Building a nanobody against a Blastopirellula cupin protein, one substitution at a time

The target is a cupin region protein from the bacterium Blastopirellula, and the binder is a nanobody, a single antibody domain. All structures and outcomes here are computed, not measured; whether any of these designs really binds is unknown.

Target sequence: MKRLVMIAAALLTCTAAWRITAHDPAHGPDVKPVMAQNIAEKIDGVVTRATMAEVTWQGGDFSEPHRHPGPTFVYVLAGEIETQVGDGPLLRLKAGDTLYEPSQALHRVTRNVHPDKPAKILALHLHPVDAKELVIPEPIQE
Starting nanobody: EVQLVESGGGVVQPGGSLRLSCVASRIDFALVIMAWYRQTPGNQRDWLATISPGGSTTYADSVKGRFTVSRDNAKNTVYLQMNSLRPEDTALYYCRDLNNDYWGQGTLVTVSS

Structure prediction before any mutation:
Amino acid sequence: MKRLVMIAAALLTCTAAWRITAHDPAHGPDVKPVMAQNIAEKIDGVVTRATMAEVTWQGGDFSEPHRHPGPTFVYVLAGEIETQVGDGPLLRLKAGDTLYEPSQALHRVTRNVHPDKPAKILALHLHPVDAKELVIPEPIQE
Amino acid sequence: EVQLVESGGGVVQPGGSLRLSCVASRIDFALVIMAWYRQTPGNQRDWLATISPGGSTTYADSVKGRFTVSRDNAKNTVYLQMNSLRPEDTALYYCRDLNNDYWGQGTLVTVSS
Repeated sequence: MKRLVMIAAALLTCTAAWRITAHDPAHGPDVKPVMAQNIAEKIDGVVTRATMAEVTWQGGDFSEPHRHPGPTFVYVLAGEIETQVGDGPLLRLKAGDTLYEPSQALHRVTRNVHPDKPAKILALHLHPVDAKELVIPEPIQE
Repeated sequence: EVQLVESGGGVVQPGGSLRLSCVASRIDFALVIMAWYRQTPGNQRDWLATISPGGSTTYADSVKGRFTVSRDNAKNTVYLQMNSLRPEDTALYYCRDLNNDYWGQGTLVTVSS
């Protein structure tokens, strides 16, 4: 007589991975460009462009790790975020607070800390006019 | 010349409380993120807490629920209220202007049974 072996599904690991995946690209921030201006000044000999965008995280949304090709300045317009740049401490910033991201610094995390209301920032990027991307994803670790 | 001056350190028994102060001069105190760190001999400085100009705070897990950072922008002063102190909290405590990387000289806290 063959004994029937019940296959236990690894649903617990799939459930955890599913929750993480469900929060990634479908729950990332909305980016609204609001200004792009070539500036007359060269920075470190480089022809430079200033770009501003409004970035909005809905409740529970977060950004993946990334870098910028030049210095970035942030002003929090509404709500509250948690964020970490480089090896610095975890920061919490609310409307009226600011952040400086050095050129090429790893922006490890940004998340909306409130599940029920949006968080919005104004980002100012100074970057080479020929920069290919303003938001450079950190490579996925295999 | 920028100065950050910590005070309020001292000797306290386990379970006791202390309040540290850090007075800033010649910085735009109301415009910068302030932080508290501590250091034991032979080790690097460990981050404890941050406070934004708007009053939003973060804490290291080791002190969350026991330590409270606050600020008074009118007095250019940041505070660290330390409760439920333990012998492992014995350290030199520093404040930092996180935006500009200015540090104080530190104030010693000793928790001894």

Residues are numbered sequentially along each chain, not by an antibody scheme. The nanobody sits on a stretch of target strands and loops running from about Glu80 to Asp97. One half of this patch is greasy: Pro89 and Leu91 meet the binder's Ile33 (CDR1), Trp47 (framework), Thr50 (CDR2) and Leu98 (CDR3). The other half is polar and charged, and CDR2 covers it. There Ser52 hydrogen-bonds to Asp97, the backbone of Gly54 bonds to Lys94 and Asp97, and Ser56 bonds to Glu80 and rests against Arg92. Between the halves, the side chain of Thr58 bonds to the backbone of Leu90 and touches Leu90, Leu91 and Arg92.

Each step tries one substitution on the best design so far, the parent sequence.

What happens if Ser56, the CDR2 residue between Glu80 and Arg92, becomes an acid through S56D?
Result: S56D scores far below the parent sequence, which stays. Serine bonds to the target's Glu80 and touches Arg92; for Asp56 the model offers no placement reliable enough to read contacts from. A likely reason is that a negative charge is unwelcome so close to Glu80.

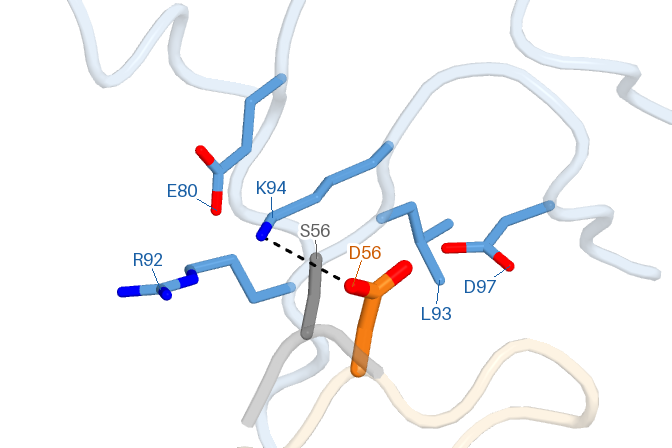
Close-up of S56D: old side chain gray, new one orange, and the target's Glu80, Arg92, Leu93, Lys94 and Asp97 blue. In every panel, a dashed line is a polar contact in that particular model; the description keeps to bonds found in a majority of the models.

Can Thr58, at the end of CDR2, be exchanged for a more polar residue with T58N?
Result: T58N comes out behind in the prediction, and the parent sequence is kept. Asn58 keeps the bond to the backbone of Leu90 and adds one to the target's Glu82, but gives up threonine's contacts with Leu90 and Leu91. Perhaps the lost greasy contact matters more than the extra hydrogen bond.

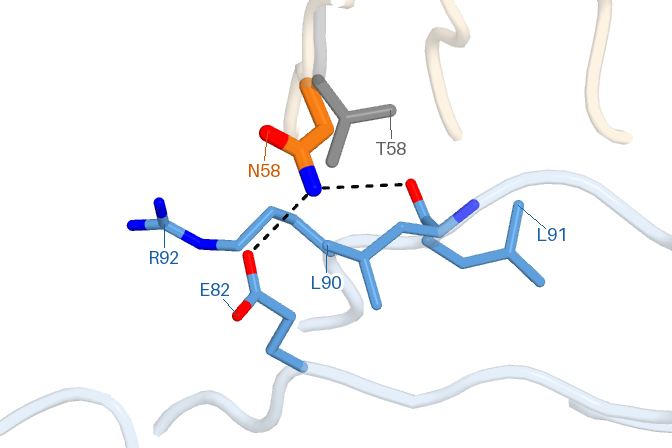
Close-up of T58N with the target's Glu82, Leu90, Leu91 and Arg92.

Gly54 has no side chain and meets the target through its backbone. Does giving it a polar one, G54N, help?
Result: G54N is less likely to bind, by the model, so the parent sequence stands. The backbone bonds to Lys94 and Asp97 survive, and the new side chain adds bonds to Asp97 and to the backbone of Ala95. On contacts alone this looks like a gain, so they do not explain the drop.

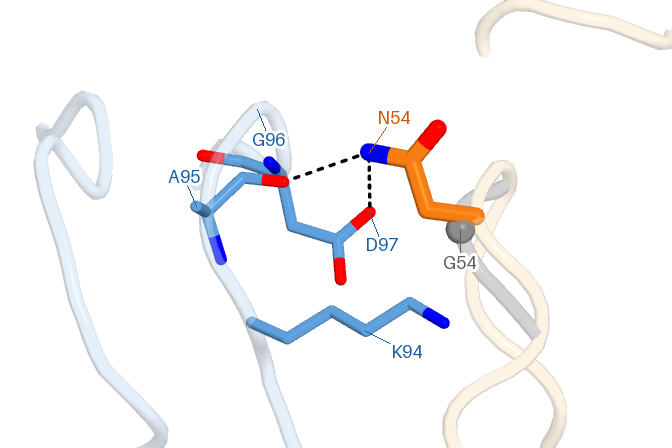
Close-up of G54N with the target's Lys94, Ala95, Gly96 and Asp97.

What about an acid at the same CDR2 position, G54D?
Result: G54D falls far behind in the prediction and is not carried forward. Glycine's backbone bonds to Lys94 and Asp97 can no longer be read, because the model is unsure where the altered design sits. Repulsion from the target's Asp97 is a plausible cause, even with Lys94 nearby.

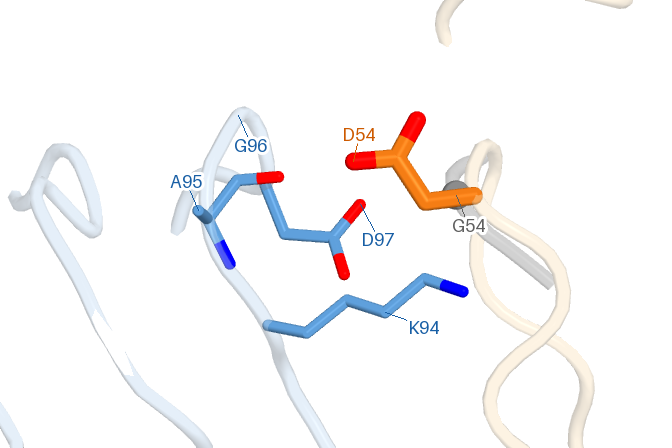
Close-up of G54D with the target's Lys94, Ala95, Gly96 and Asp97.

Back at position 56, could a large aromatic ring, S56Y, find something to hold?
Result: S56Y is much less likely to bind, by the model, and the parent sequence remains. Serine's bond to Glu80 and its contact with Arg92 give way to an arrangement too uncertain to interpret. Tyrosine is far bulkier than serine, so size may be the problem.

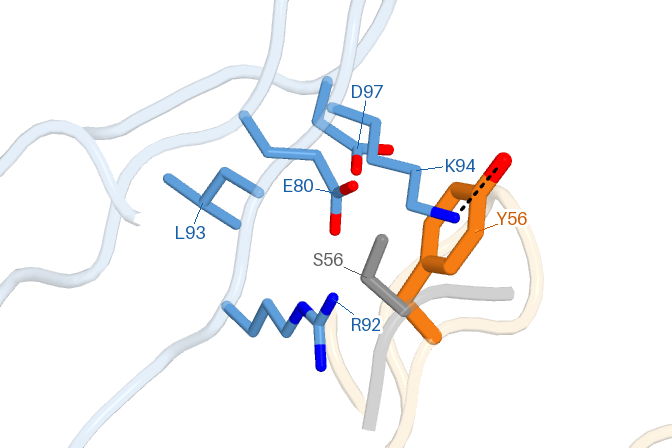
Close-up of S56Y with the target's Glu80, Arg92, Leu93, Lys94 and Asp97.

Pro53, in CDR2, only grazes the target's Asp97. Does P53H turn it into a real contact?
Result: P53H scores level with the parent sequence, so it is not adopted. His53 bonds to the backbone of Gly96 and rests against Asp97, where proline did little. The new contacts bring no predicted gain, and nothing in them shows why.

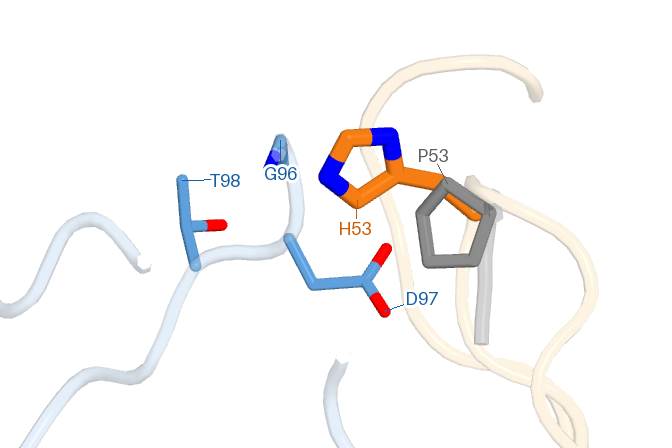
Close-up of P53H with the target's Gly96, Asp97 and Thr98.

Ser52 bonds to Asp97 from the middle of CDR2. Would the longer amide of S52N do more?
Result: S52N scores below the parent sequence, which is retained. Asn52 keeps the bond to Asp97 and adds one to the backbone of Arg92. Elsewhere, though, Ile33 loses Leu91, Thr50 loses Pro89 and Gly54 loses its backbone bond to Asp97. The larger side chain may shift the binder slightly, trading several contacts for one.

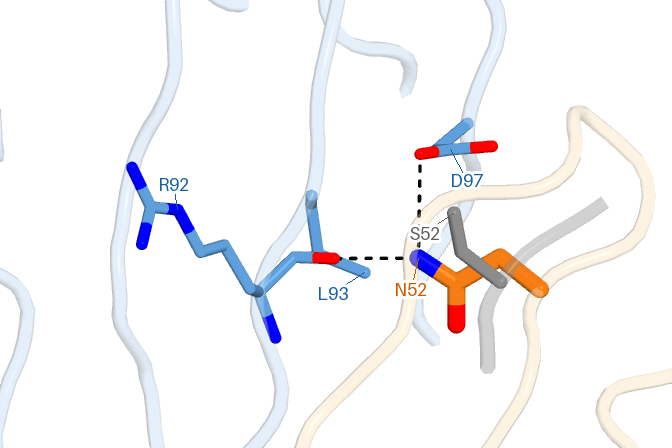
Close-up of S52N with the target's Arg92, Leu93 and Asp97.

And a much bigger residue at the same place, S52Y?
Result: S52Y lands far below the parent sequence, and the serine stays. Its bond to Asp97 has no dependable replacement, as the predicted position of Tyr52 cannot be trusted. With asparagine also behind here, a side chain larger than serine seems hard to fit.

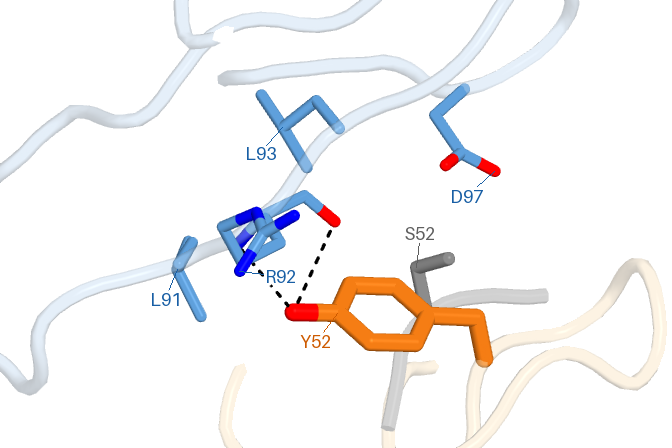
Close-up of S52Y with the target's Leu91, Arg92, Leu93 and Asp97.

Does Gly54 accept a large, greasy side chain, G54F?
Result: G54F is about as likely to bind as the parent sequence, by the model, and is not taken up. The backbone bonds to Lys94 and Asp97 remain, and the ring adds contact with Lys94, Gly96 and Asp97. There is evidently room for bulk, but a greasy ring may gain little beside charged residues.

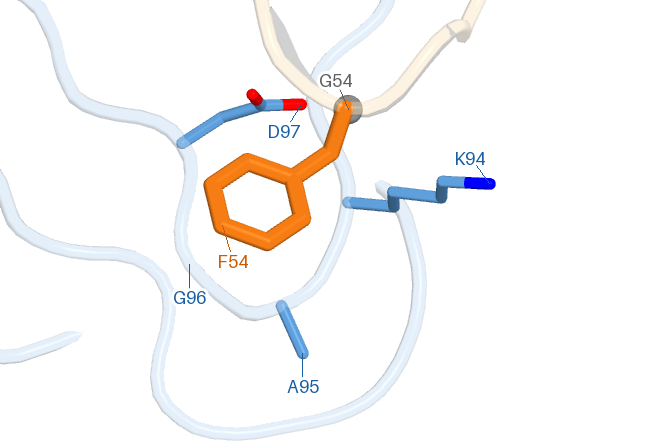
Close-up of G54F with the target's Lys94, Ala95, Gly96 and Asp97.

At position 56, can a longer but uncharged side chain, S56Q, reach further?
Result: S56Q comes out behind in the prediction, leaving the parent sequence in place. Gln56 keeps the bond to Glu80 and the contact with Arg92, and also touches Leu93 and Lys94. More contact does not mean a better score here; the extra length may be a burden.

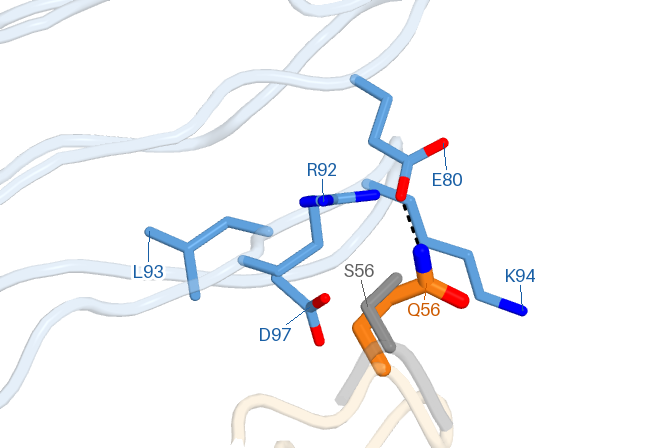
Close-up of S56Q with the target's Glu80, Arg92, Leu93, Lys94 and Asp97.

Thr50, in CDR2, lies over the greasy pair Pro89 and Leu91. What does a charge do there, in T50D?
Result: T50D is far less likely to bind, by the model, so threonine is kept. Its contacts with Pro89 and Leu91 are replaced by no clear picture at all. An acid beside greasy residues offers them little and would have to give up water, which probably counts against it.

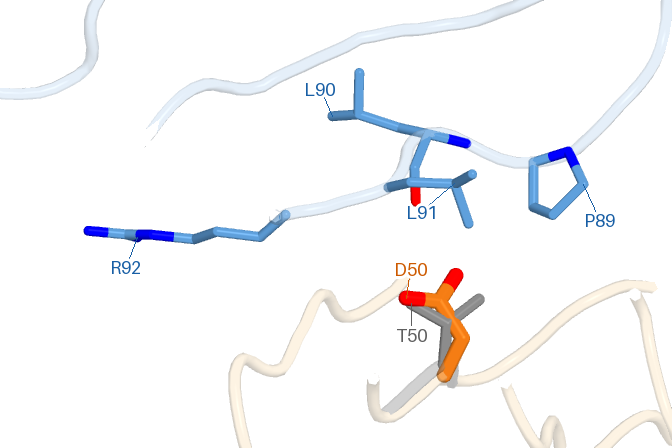
Close-up of T50D with the target's Pro89, Leu90, Leu91 and Arg92.

Is S56W, the largest side chain of all, any use next to Arg92?
Result: S56W scores far below the parent sequence, which carries on unchanged. The serine contacts with Glu80 and Arg92 are gone from view, since the model cannot place the new design with assurance. As with tyrosine, bulk is the simplest suspect.

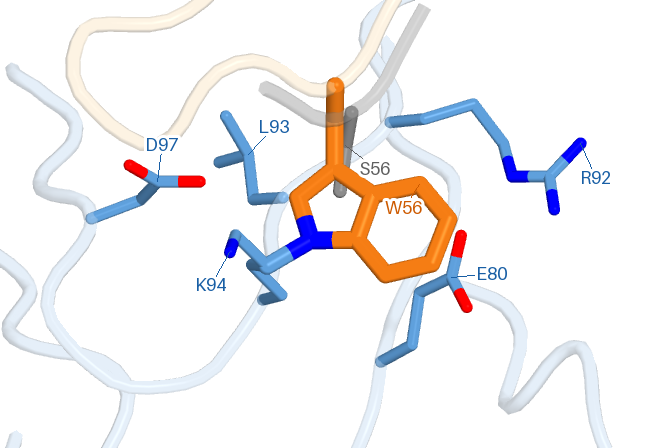
Close-up of S56W with the target's Glu80, Arg92, Leu93, Lys94 and Asp97.

Does P53Y, a larger ring than histidine, draw Pro53's position into the interface?
Result: P53Y comes out behind in the prediction and is dropped. Tyr53 makes only marginal contact with Gly96 and Asp97, and Thr50 loses its contact with Pro89. The ring seems to add size without a useful partner.

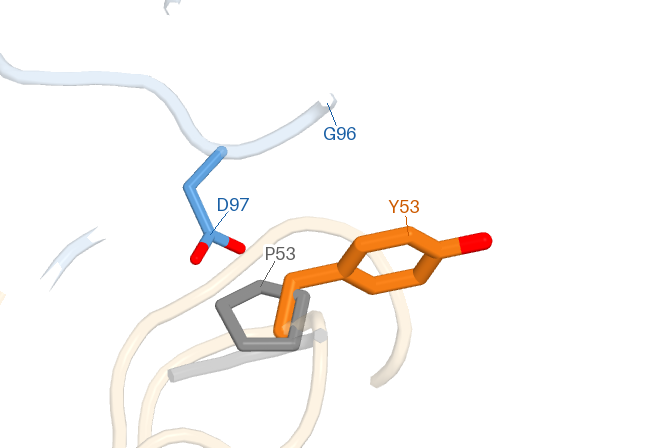
Close-up of P53Y with the target's Gly96 and Asp97.

What if position 56 is made greasy but not aromatic, with S56I?
Result: S56I does far worse than the parent sequence in the prediction, so serine remains. Isoleucine cannot make serine's hydrogen bond to Glu80, and its own placement is too doubtful to describe. A bulky greasy group suits these charged surroundings poorly, which may be the reason.

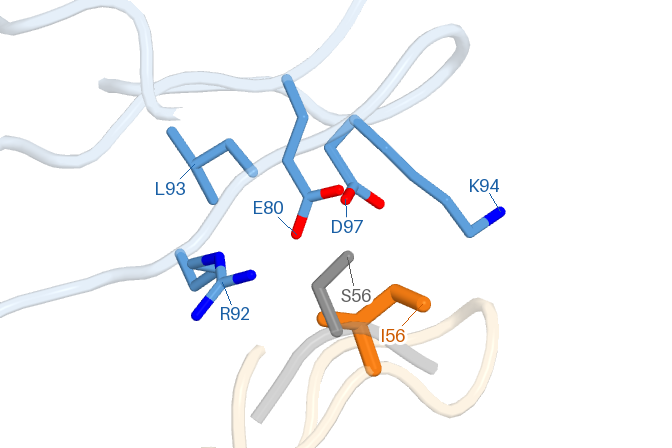
Close-up of S56I with the target's Glu80, Arg92, Leu93, Lys94 and Asp97.

Gly54 sits near both Lys94 and Asp97. How does a positive charge fare there, in G54K?
Result: G54K comes out ahead in the prediction and becomes the new parent sequence. The backbone bonds to Lys94 and Asp97 persist, while the lysine side chain lies against Lys94, Gly96 and Asp97. Attraction to the negative Asp97 probably helps, and seems to outweigh the nearness of Lys94.

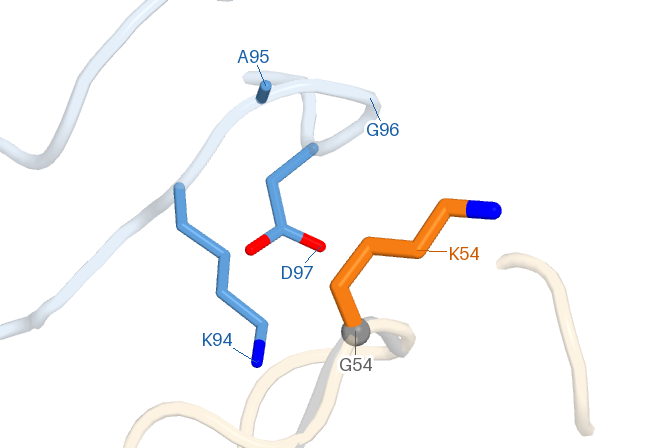
Close-up of G54K with the target's Lys94, Ala95, Gly96 and Asp97.

With Lys54 in place, does swapping CDR3's Leu98 for an aromatic residue, L98Y, change the greasy side?
Result: L98Y scores above its parent sequence and is carried forward alongside Lys54. Leucine touches only Pro89; Tyr98 covers Pro89 and Leu91. Ile33 also gains contact with Leu93, and the side chain of Thr50 now bonds to the backbone of Leu90. A broad aromatic ring likely suits this greasy surface.

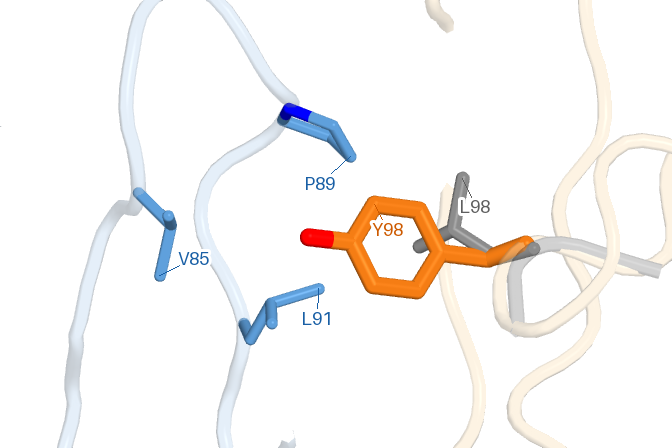
Close-up of L98Y with the target's Val85, Pro89 and Leu91.

What if position 56 loses its side chain altogether, through S56G?
Result: S56G is more likely to bind, by the model, and joins Lys54 and Tyr98 in the parent sequence. The bond to Glu80 disappears, Gly56 merely skims Arg92 and Lys94, and Ile33 loses Leu93. Contacts alone do not account for the gain, though relief from crowding would fit the trouble larger residues have here.

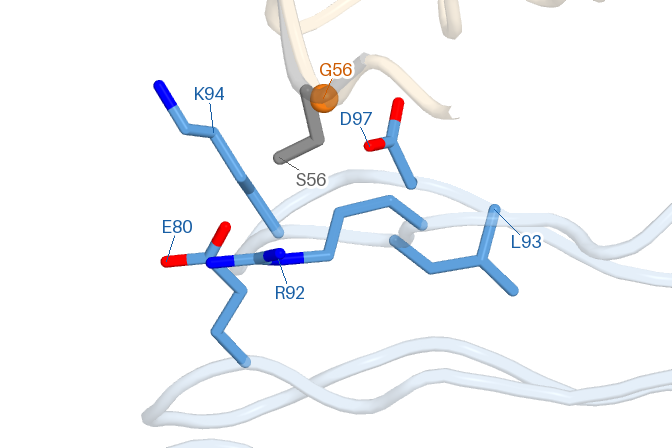
Close-up of S56G with the target's Glu80, Arg92, Leu93, Lys94 and Asp97.

Can a longer acid at this position, G56E, reach Lys94 and pay its way?
Result: G56E scores far below the parent sequence, and Gly56 stays. Glu56 does form a salt bridge with Lys94 and touches Arg92 and Leu93, but it also lies against Glu80, which carries the same charge. That repulsion, together with the added size, may cancel the benefit.

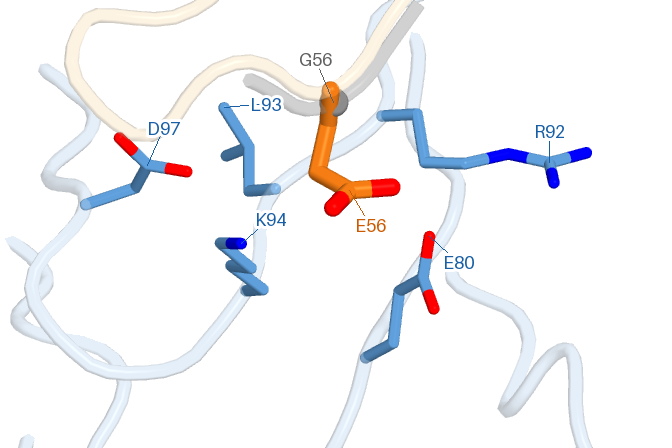
Close-up of G56E with the target's Glu80, Arg92, Leu93, Lys94 and Asp97.

The best design therefore carries G54K + L98Y + S56G, and it is predicted to be far better than the starting nanobody.

Final nanobody: EVQLVESGGGVVQPGGSLRLSCVASRIDFALVIMAWYRQTPGNQRDWLATISPKGGTTYADSVKGRFTVSRDNAKNTVYLQMNSLRPEDTALYYCRDYNNDYWGQGTLVTVSS

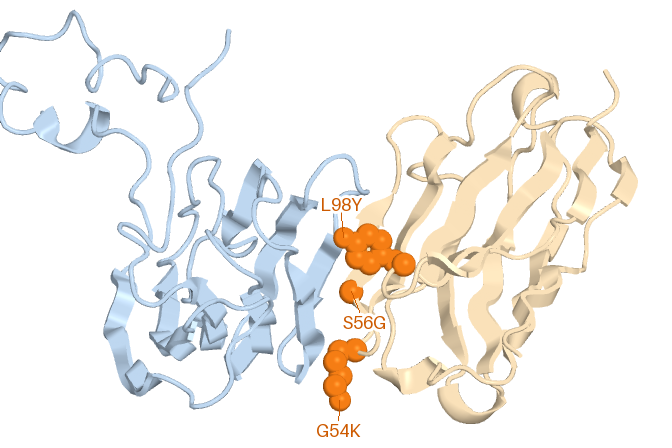
The whole final complex, with the target pale blue, the binder pale orange and the side chains that differ from the start shown as orange spheres.

What does this target want from a binder? On the greasy side, the predictions favor an aromatic residue at position 98, over Pro89 and Leu91, with Ile33 and Trp47 beside it. Position 50 suits a small, uncharged residue such as threonine, and an acid there is strongly disfavored. Thr58 does better than asparagine, touching Leu90 and Leu91 while bonding to the backbone of Leu90.

On the polar side, the predictions favor a small serine at position 52, bonded to Asp97, and a lysine at position 54, near that same acid. Phenylalanine at 54 is merely neutral, asparagine is worse and aspartate much worse. Position 56 is best left almost empty: glycine is preferred to serine, while every larger residue tried there falls behind, as do both acids near Glu80. Position 53 offers little, with histidine neutral and tyrosine worse.

The broader lesson is to match charge and size to the neighbors, and not to count contacts. Several substitutions here gain hydrogen bonds, or even a salt bridge, and are still predicted to bind less well.